Client: The target is an alpha-D-phosphohexomutase alpha/beta/alpha domain-containing protein from Thermus: MGLEEDLRELHPLPHPLFYGVDPDPKPENLPTLLVLMKAVEPPAVGFALDGDADRLSVVLPGGEVMPPDRVLKALEEALKGKEVQGDGQGRYLFPWYLPEPDPFLAALLLMGKLL

The starting nanobody, numbered sequentially, is: DVQLVESGGGLVQAGGSLRVSCAASGRTSSILLMGWFRQAPGKEREFVAAIRWSDDRTYYADSVKGRFTISRDSAKNTVYLQMNSLKPEDTAVYYCAAFARPPGGPSGALAALAYWGQGTQVTVSS

Here is the predicted structure of the unmutated complex.
Amino acid sequence: MGLEEDLRELHPLPHPLFYGVDPDPKPENLPTLLVLMKAVEPPAVGFALDGDADRLSVVLPGGEVMPPDRVLKALEEALKGKEVQGDGQGRYLFPWYLPEPDPFLAALLLMGKLL
Amino acid sequence: DVQLVESGGGLVQAGGSLRVSCAASGRTSSILLMGWFRQAPGKEREFVAAIRWSDDRTYYADSVKGRFTISRDSAKNTVYLQMNSLKPEDTAVYYCAAFARPPGGPSGALAALAYWGQGTQVTVSS
Repeated sequence: MGLEEDLRELHPLPHPLFYGVDPDPKPENLPTLLVLMKAVEPPAVGFALDGDADRLSVVLPGGEVMPPDRVLKALEEALKGKEVQGDGQGRYLFPWYLPEPDPFLAALLLMGKLL
Repeated sequence: DVQLVESGGGLVQAGGSLRVSCAASGRTSSILLMGWFRQAPGKEREFVAAIRWSDDRTYYADSVKGRFTISRDSAKNTVYLQMNSLKPEDTAVYYCAAFARPPGGPSGALAALAYWGQGTQVTVSS
């Protein structure tokens, strides 16, 4: 079984925001993570972060990328009343914790909720 | 492949202290974050505390903030959870967790899998 991990980074040089680049770029290592998650046995969850470490993609066993609205709902359930905001594009903000998106806190909460 | 082994659980009276440890082995250079979750009987597993490998940033659930301290020994790939002022509601199985890059990726990849330990029982008597 061949397992691959690739560096997931946004293309930092050519994009003054959306200059000629897909305005919603996915992590480069997401294709590699999808292959791995198709082979993994539950319980498991995979996470891919972008190069700026502010977006999170969540991959379920079988290779399904969890839609951002389902991720946000799972985070809301895990927080039981504490606020979380999502932009629909993989950024999750916890205003009571820090004033910027935190994919690591999101991943931690999802580990508890989904596993 | 990352393997996690918890130790240090036990029985303690309310108001007491206990320290649990989690040792990581295998592909430990892949670890991005380690931490603790707990599950009490009849309840969902909940996040407790975590420490990020790159900068030692710590995360705490509100229910333990101020009472629990997570730390690590960088030389041993081990995290510790110091639990003070323990309450009966802290009774749970405590699971070590790691967030680590998948095997076979190029250096610097920003993807992760979650790994769990087998758990260690902490019982706080009234």

Consultant: All structures and binding outcomes here are computed predictions, untested by experiment.

Client: What does A114→L do? This CDR3 alanine rests against target M111.

Consultant: Predicted affinity falls, and the starting design remains the reference. The variant finds no reliable placement on the target, perhaps because there is too little room for leucine beside M111.

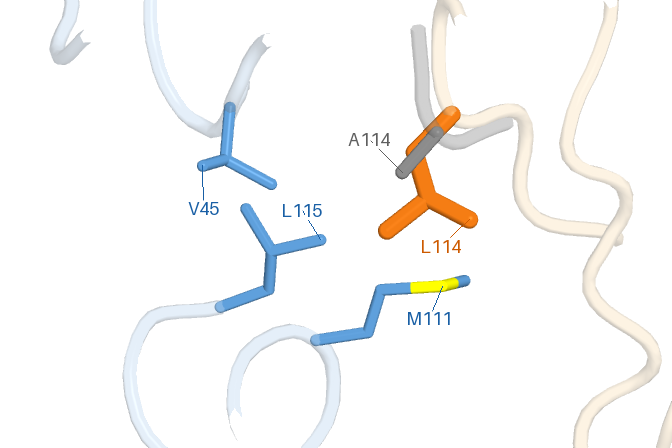
A114→L on the earlier pose near target V45, M111 and L115, with the old side chain gray, the new orange and the target blue. Dashes in these pictures mark polar contacts in a single prediction; the text counts only contacts that most of the models share.

Client: And L110→Y in CDR3? The leucine lies against target L49, and its backbone hydrogen-bonds to target L49 and N29.

Consultant: It is predicted to be neutral and is not kept. The binder repositions, and tyrosine meets target L13 instead, possibly trading one hydrophobic contact for another.

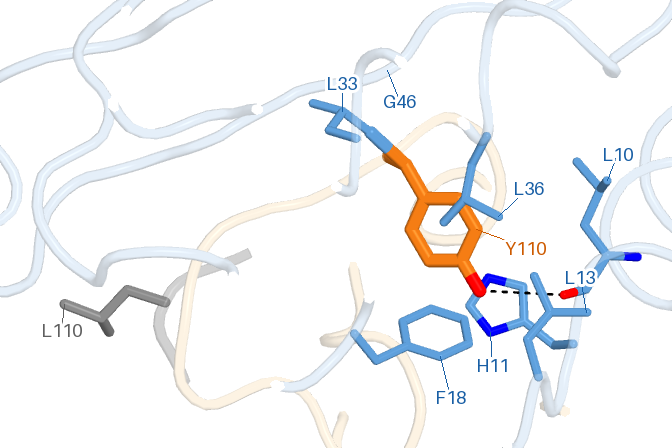
L110→Y in the new pose, with target residues including L13, L33 and L36.

Client: Next door is A109→G, where the alanine only grazes target N29.

Consultant: Predicted affinity hardly changes, so the reference stands. In an altered pose, the glycine backbone hydrogen-bonds to N29. Added loop flexibility may offset that gain.

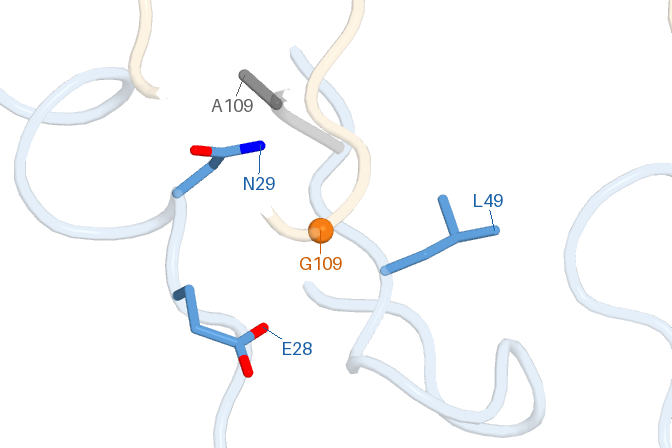
A109→G in the new pose, near target E28, N29 and L49.

Client: What about A112→V? This CDR3 residue pairs backbone to backbone with F47 in a target strand.

Consultant: The variant performs about the same in silico and is set aside. The binder moves, keeping the pairing, and valine adds side-chain contact with target F47, apparently too little to matter.

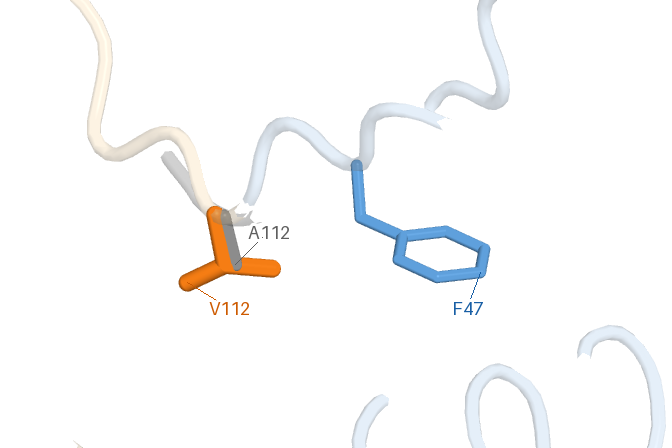
A112→V beside target F47.

Client: Suppose L110→Y comes with P103→I. Binder L110 holds target L49 and N29, while the CDR3 proline has no lasting contact.

Consultant: The pair is predicted to be neutral, and neither is kept. The pose changes, I103 still makes no regular contact, and Y110 retains only the backbone bond to target L49. Position 110 seems to tolerate a large ring.

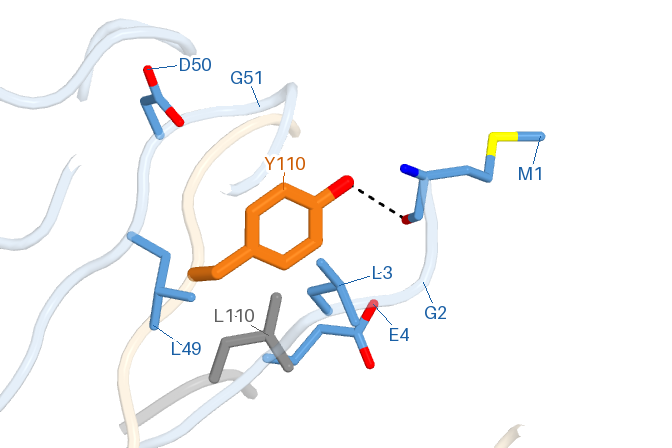
L110→Y near target L49, D50 and G51.

Client: How about S30→D with A112→F? The CDR1 serine makes no consistent contact, and A112 has its backbone bond to target F47.

Consultant: This variant is more likely to bind, by the model, and becomes the reference. F112 keeps the bond and reaches target F47, L49, F104 and A107, while D30 stays out of contact. As the binder resettles, its Y59 gains target F104 and its A97 gains M111, though its L33, R57 and F99 each give up a contact. A ring filling the hydrophobic space between strand and helix is the likely cause, but neither mutation is tested alone.

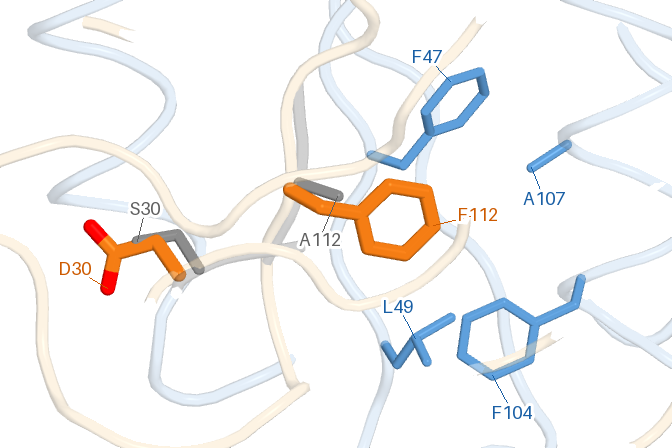
A112→F, from the variant with S30→D, among target F47, L49, F104 and A107.

Client: Then F99→L? In this reference, the CDR3 phenylalanine lies against target F104, A107, L108 and M111.

Consultant: Predicted affinity rises, and the mutation joins the reference. L99 contacts target F47 and M111 in an adjusted pose. Binder L32 and L33 gain target F104, and binder A111 gains target L33, while F112 lets go of target F47 and F104, and A97 of M111. A smaller hydrophobic side chain may let CDR1 settle against the helix.

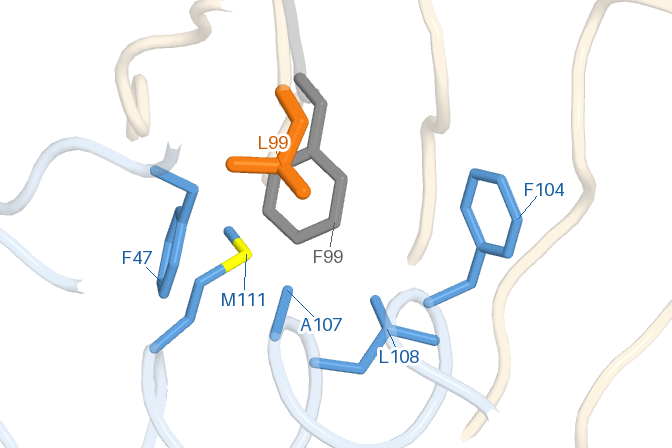
F99→L with target F47, F104, A107, L108 and M111.

Client: What happens with L33→E and A98→V? Binder L33, in CDR1, covers target F104 and L108, and A98, in CDR3, just brushes M111.

Consultant: The pair underperforms in silico and is dropped. Both new residues keep the same neighbors, and binder P106 gains target T32. However, the salt bridges from binder E44 to target K113 and binder R57 to target D102 disappear, as does F112's contact with target L49. A charge against hydrophobic residues is probably costly, though valine may contribute.

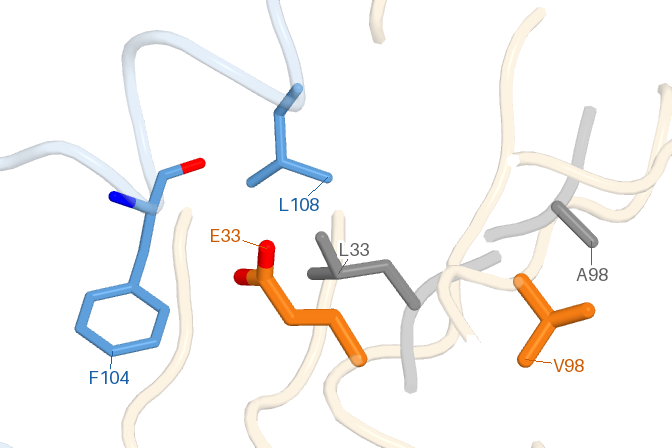
L33→E, from the variant with A98→V, near target F104 and L108.

Client: And A111→S? That CDR3 alanine sits against target L33.

Consultant: Predicted affinity holds level, so alanine stays. Serine preserves the contact and adds a hydrogen bond to the backbone of target N29, which may only repay the cost of taking its hydroxyl out of water.

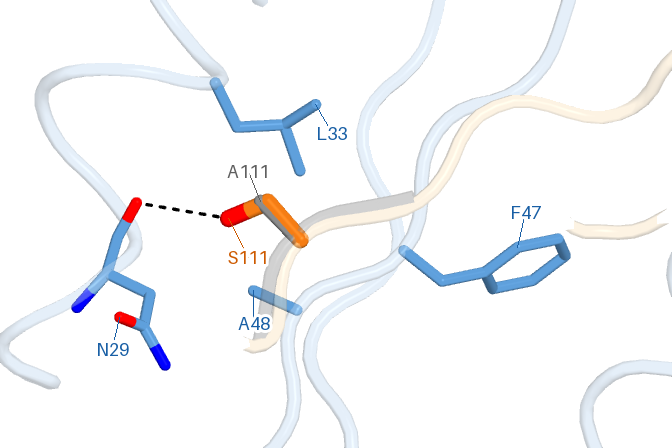
A111→S with target N29, L33, F47 and A48.

Client: Consider F112→L with L113→M. F112 bonds to the backbone of target F47 and touches L49, while L113 skims target L33, M37, V45 and G46.

Consultant: Together they are predicted to be deleterious, and the reference holds. L112 keeps the backbone bond but misses L49, and M113 skims the same patch plus V40. Binder L32 and R52 also lose target F104. Leucine may fill the space less well than the ring, but methionine's share is unknown.

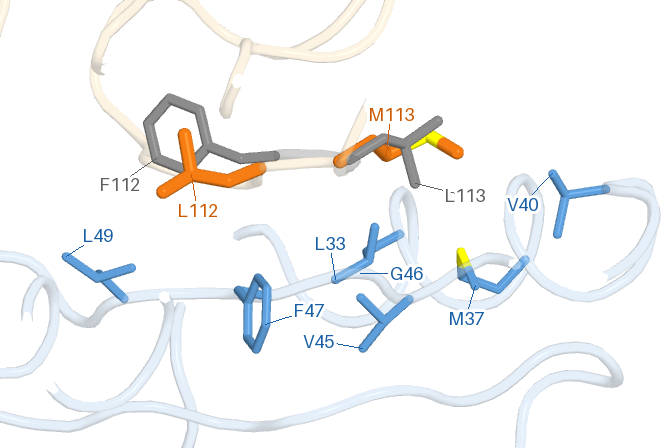
F112→L and L113→M with target L33, M37, V40, V45, G46, F47 and L49.

Client: What of R57→S with A114→L? The CDR2 arginine forms a salt bridge with target D102, and A114 touches target M111 and pairs with the V45 backbone.

Consultant: Predicted affinity falls sharply, so both are discarded. No dependable bound arrangement emerges. That echoes A114→L alone and suggests crowding at 114, although serine could add to the loss.

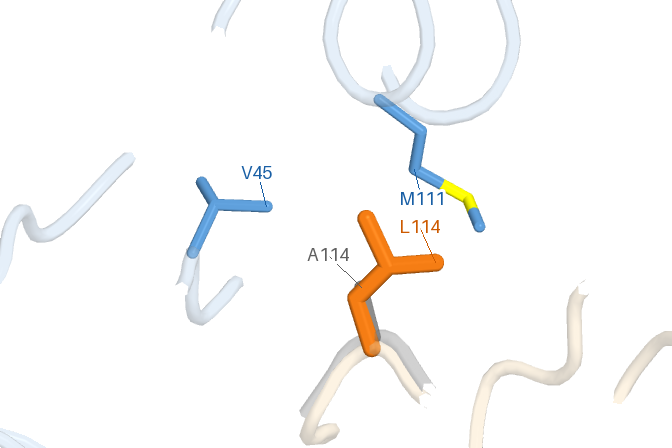
A114→L on the earlier pose, near target V45 and M111.

Client: How does G108→S fare? This CDR3 glycine has no persistent contact.

Consultant: The variant is less likely to bind, by the model, and glycine stays. Serine makes only a glancing contact with target L10, which doesn't explain the result. The loop may need a backbone shape that glycine adopts more easily.

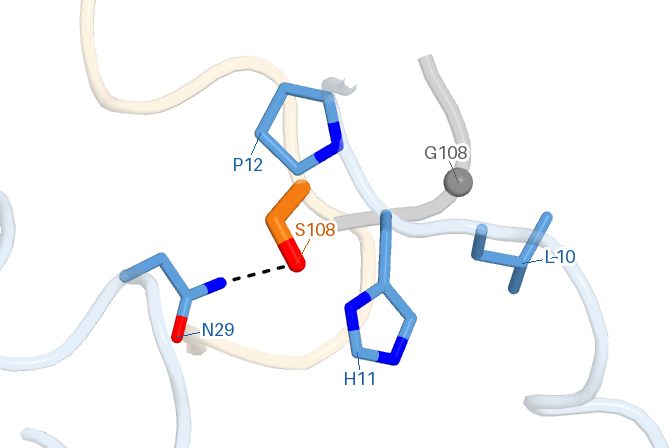
G108→S in the new pose, near target L10, H11, P12 and N29.

Client: And A98→L with L113→N? A98 lightly touches target M111, and L113 lies loosely by target L33, M37, V45 and G46.

Consultant: This pair underperforms badly in silico and is not kept. L98 still brushes M111, but the binder is displaced and N113 lands on target L17. Binder R57 gains target Y97 and W116 gains G112, yet binder F37 loses M111, and A50 and Y59 lose L108. A polar amide may suit the hydrophobic patch poorly, or leucine may crowd the loop's base.

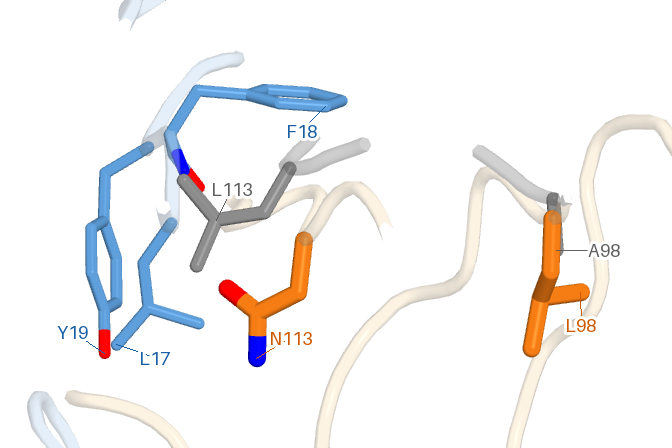
L113→N, from the variant with A98→L, in the new pose near target L17, F18 and Y19.

Client: What about L110→S? The leucine meets target L49 through both contact and a backbone bond.

Consultant: Predicted affinity drops, so leucine remains. Serine keeps those interactions, but binder L32 loses target F104, and R57 loses its bridge to D102. Since tyrosine is tolerated in the starting design, bulk here may help seat the binder.

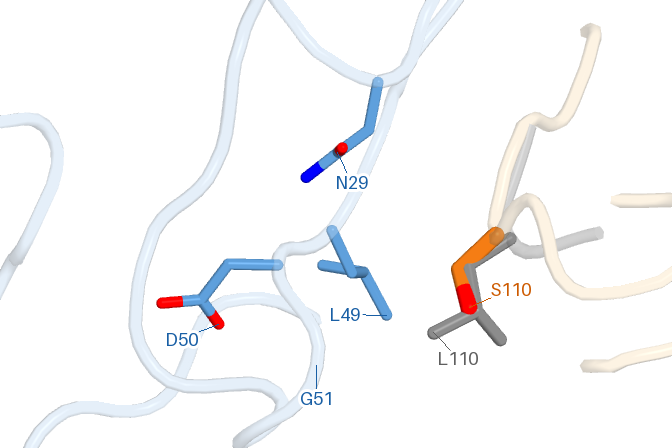
L110→S near target N29, L49, D50 and G51.

Client: Suppose R57→L is combined with P102→K. The arginine bridges to target D102, and the CDR3 proline leans on target L36.

Consultant: The combination is predicted to be strongly deleterious, leaving the reference unchanged. The binder reorients, with L57 against target Y97, F112 against target F47, and K102 only skirting target E9, N29 and T32. Losing proline's rigidity and hydrophobic contact could be responsible, as could losing the charge at 57.

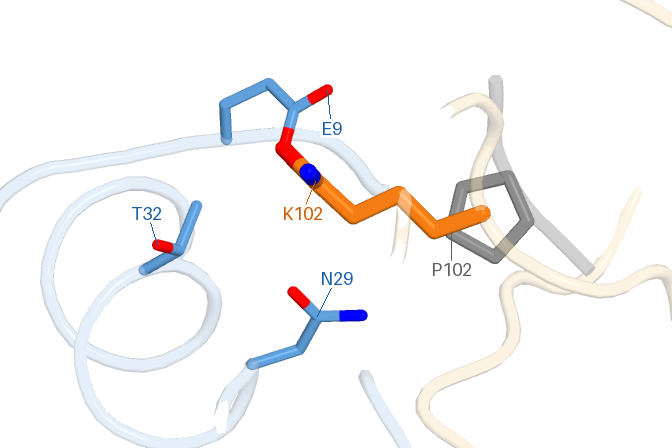
P102→K in the new pose, near target E9, N29 and T32.

Client: And R57→K, replacing that same partner of target D102?

Consultant: It outperforms in silico and becomes the reference. Lysine only lightly touches target Y97, L98 and D102, so a steady salt bridge appears dispensable. The contacts don't explain the gain, though a slimmer positive side chain may fit more easily near the acidic D102.

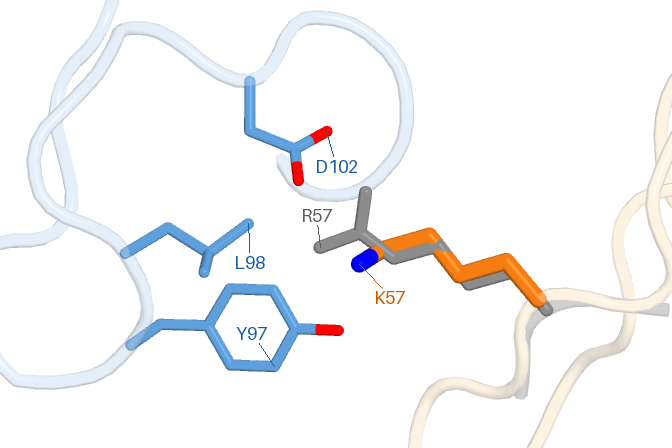
R57→K with target Y97, L98 and D102.

Client: What do L33→I and L110→S do together? Binder L33 covers target F104 and L108, while L110 bonds to the L49 backbone and touches target L49 and G51.

Consultant: Predicted affinity declines, and neither is adopted. I33 keeps its partners, and S110 keeps L49 but loses G51. Binder K57 gains a salt bridge to D102, while binder R45 loses target L115 and Y59 loses F104. Serine's earlier result alone suggests it bears some responsibility.

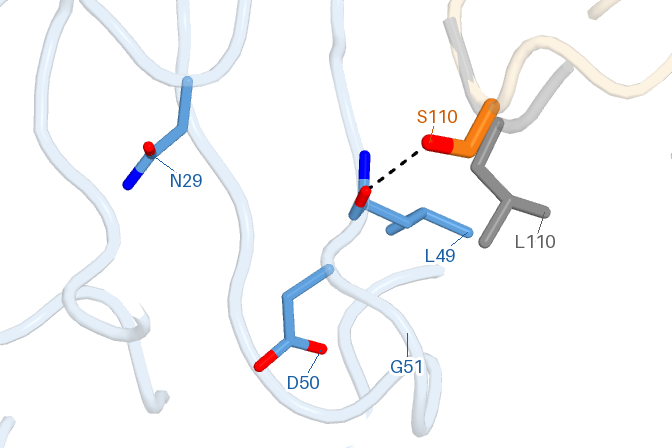
L110→S with target N29, L49, D50 and G51.

Client: And L33→I with A111→S? Binder L33 rests on target F104 and L108, and binder A111 on the target's own L33.

Consultant: The model makes this variant less likely to bind, so the reference stays. I33 loses L108, while S111 keeps its contact. Binder L32 and Y59 lose target F104, though P106 gains T32 and F112 gains target F47. A111→S is neutral on an earlier reference, which points tentatively to isoleucine's branching fitting the helix less well.

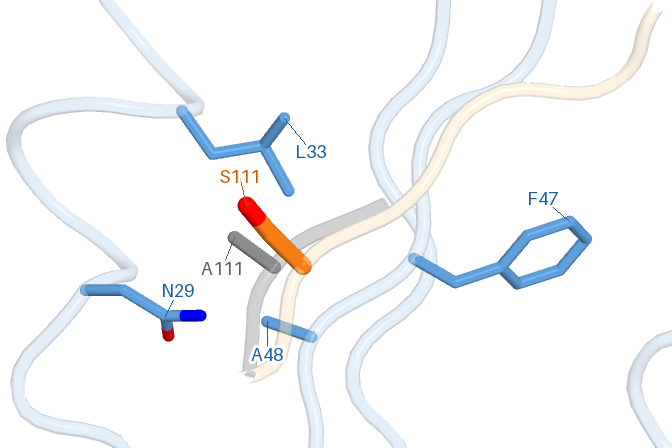
A111→S near target N29, L33, F47 and A48.

Client: Which design is best overall?

Consultant: The one carrying S30→D, R57→K, F99→L and A112→F. It far outperforms the start in silico, with moderate confidence in its predicted interface: DVQLVESGGGLVQAGGSLRVSCAASGRTSDILLMGWFRQAPGKEREFVAAIRWSDDKTYYADSVKGRFTISRDSAKNTVYLQMNSLKPEDTAVYYCAALARPPGGPSGALAFLAYWGQGTQVTVSS

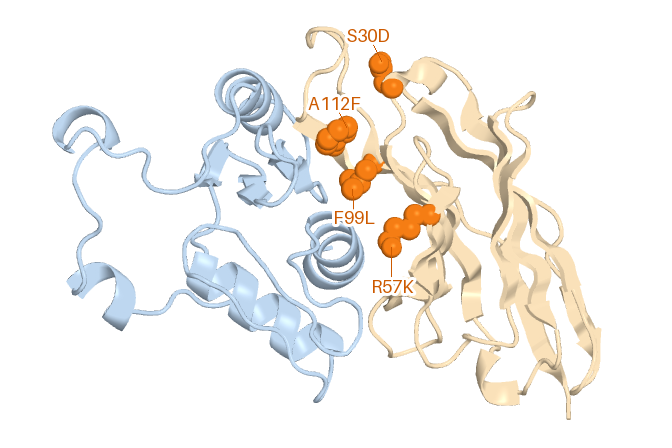
The whole final complex, with the target pale blue, the binder pale orange and the side chains that differ from the start as orange spheres.

Client: So what does this target want from a binder?

Consultant: The predictions favor hydrophobic coverage of the target's helical F104, L108 and M111. Binder L32, L33, F37, F47, A50, Y59 and W116 supply much of it. At the edges, binder E44 and D62 form salt bridges with target K113 and K82, T58 hydrogen-bonds to Y97, and Y59 to D102, though none is mutated to test its worth.

They also favor CDR3 running along the target's strand, with binder 110, 112 and 114 pairing by backbone with target L49, F47 and V45. The preferred side chains are bulky at 110, probably aromatic at 112, and small at 114. Leucine beats phenylalanine at 99, and lysine beats arginine at 57.

The model disfavors leucine at 114 and serine at 108 or 110. On the weaker evidence of paired mutations, it also argues against replacing binder L33 or P102, enlarging A98, making 113 polar, or removing the positive charge at 57. An added hydrogen bond, as at 109 or 111, brings no predicted gain by itself.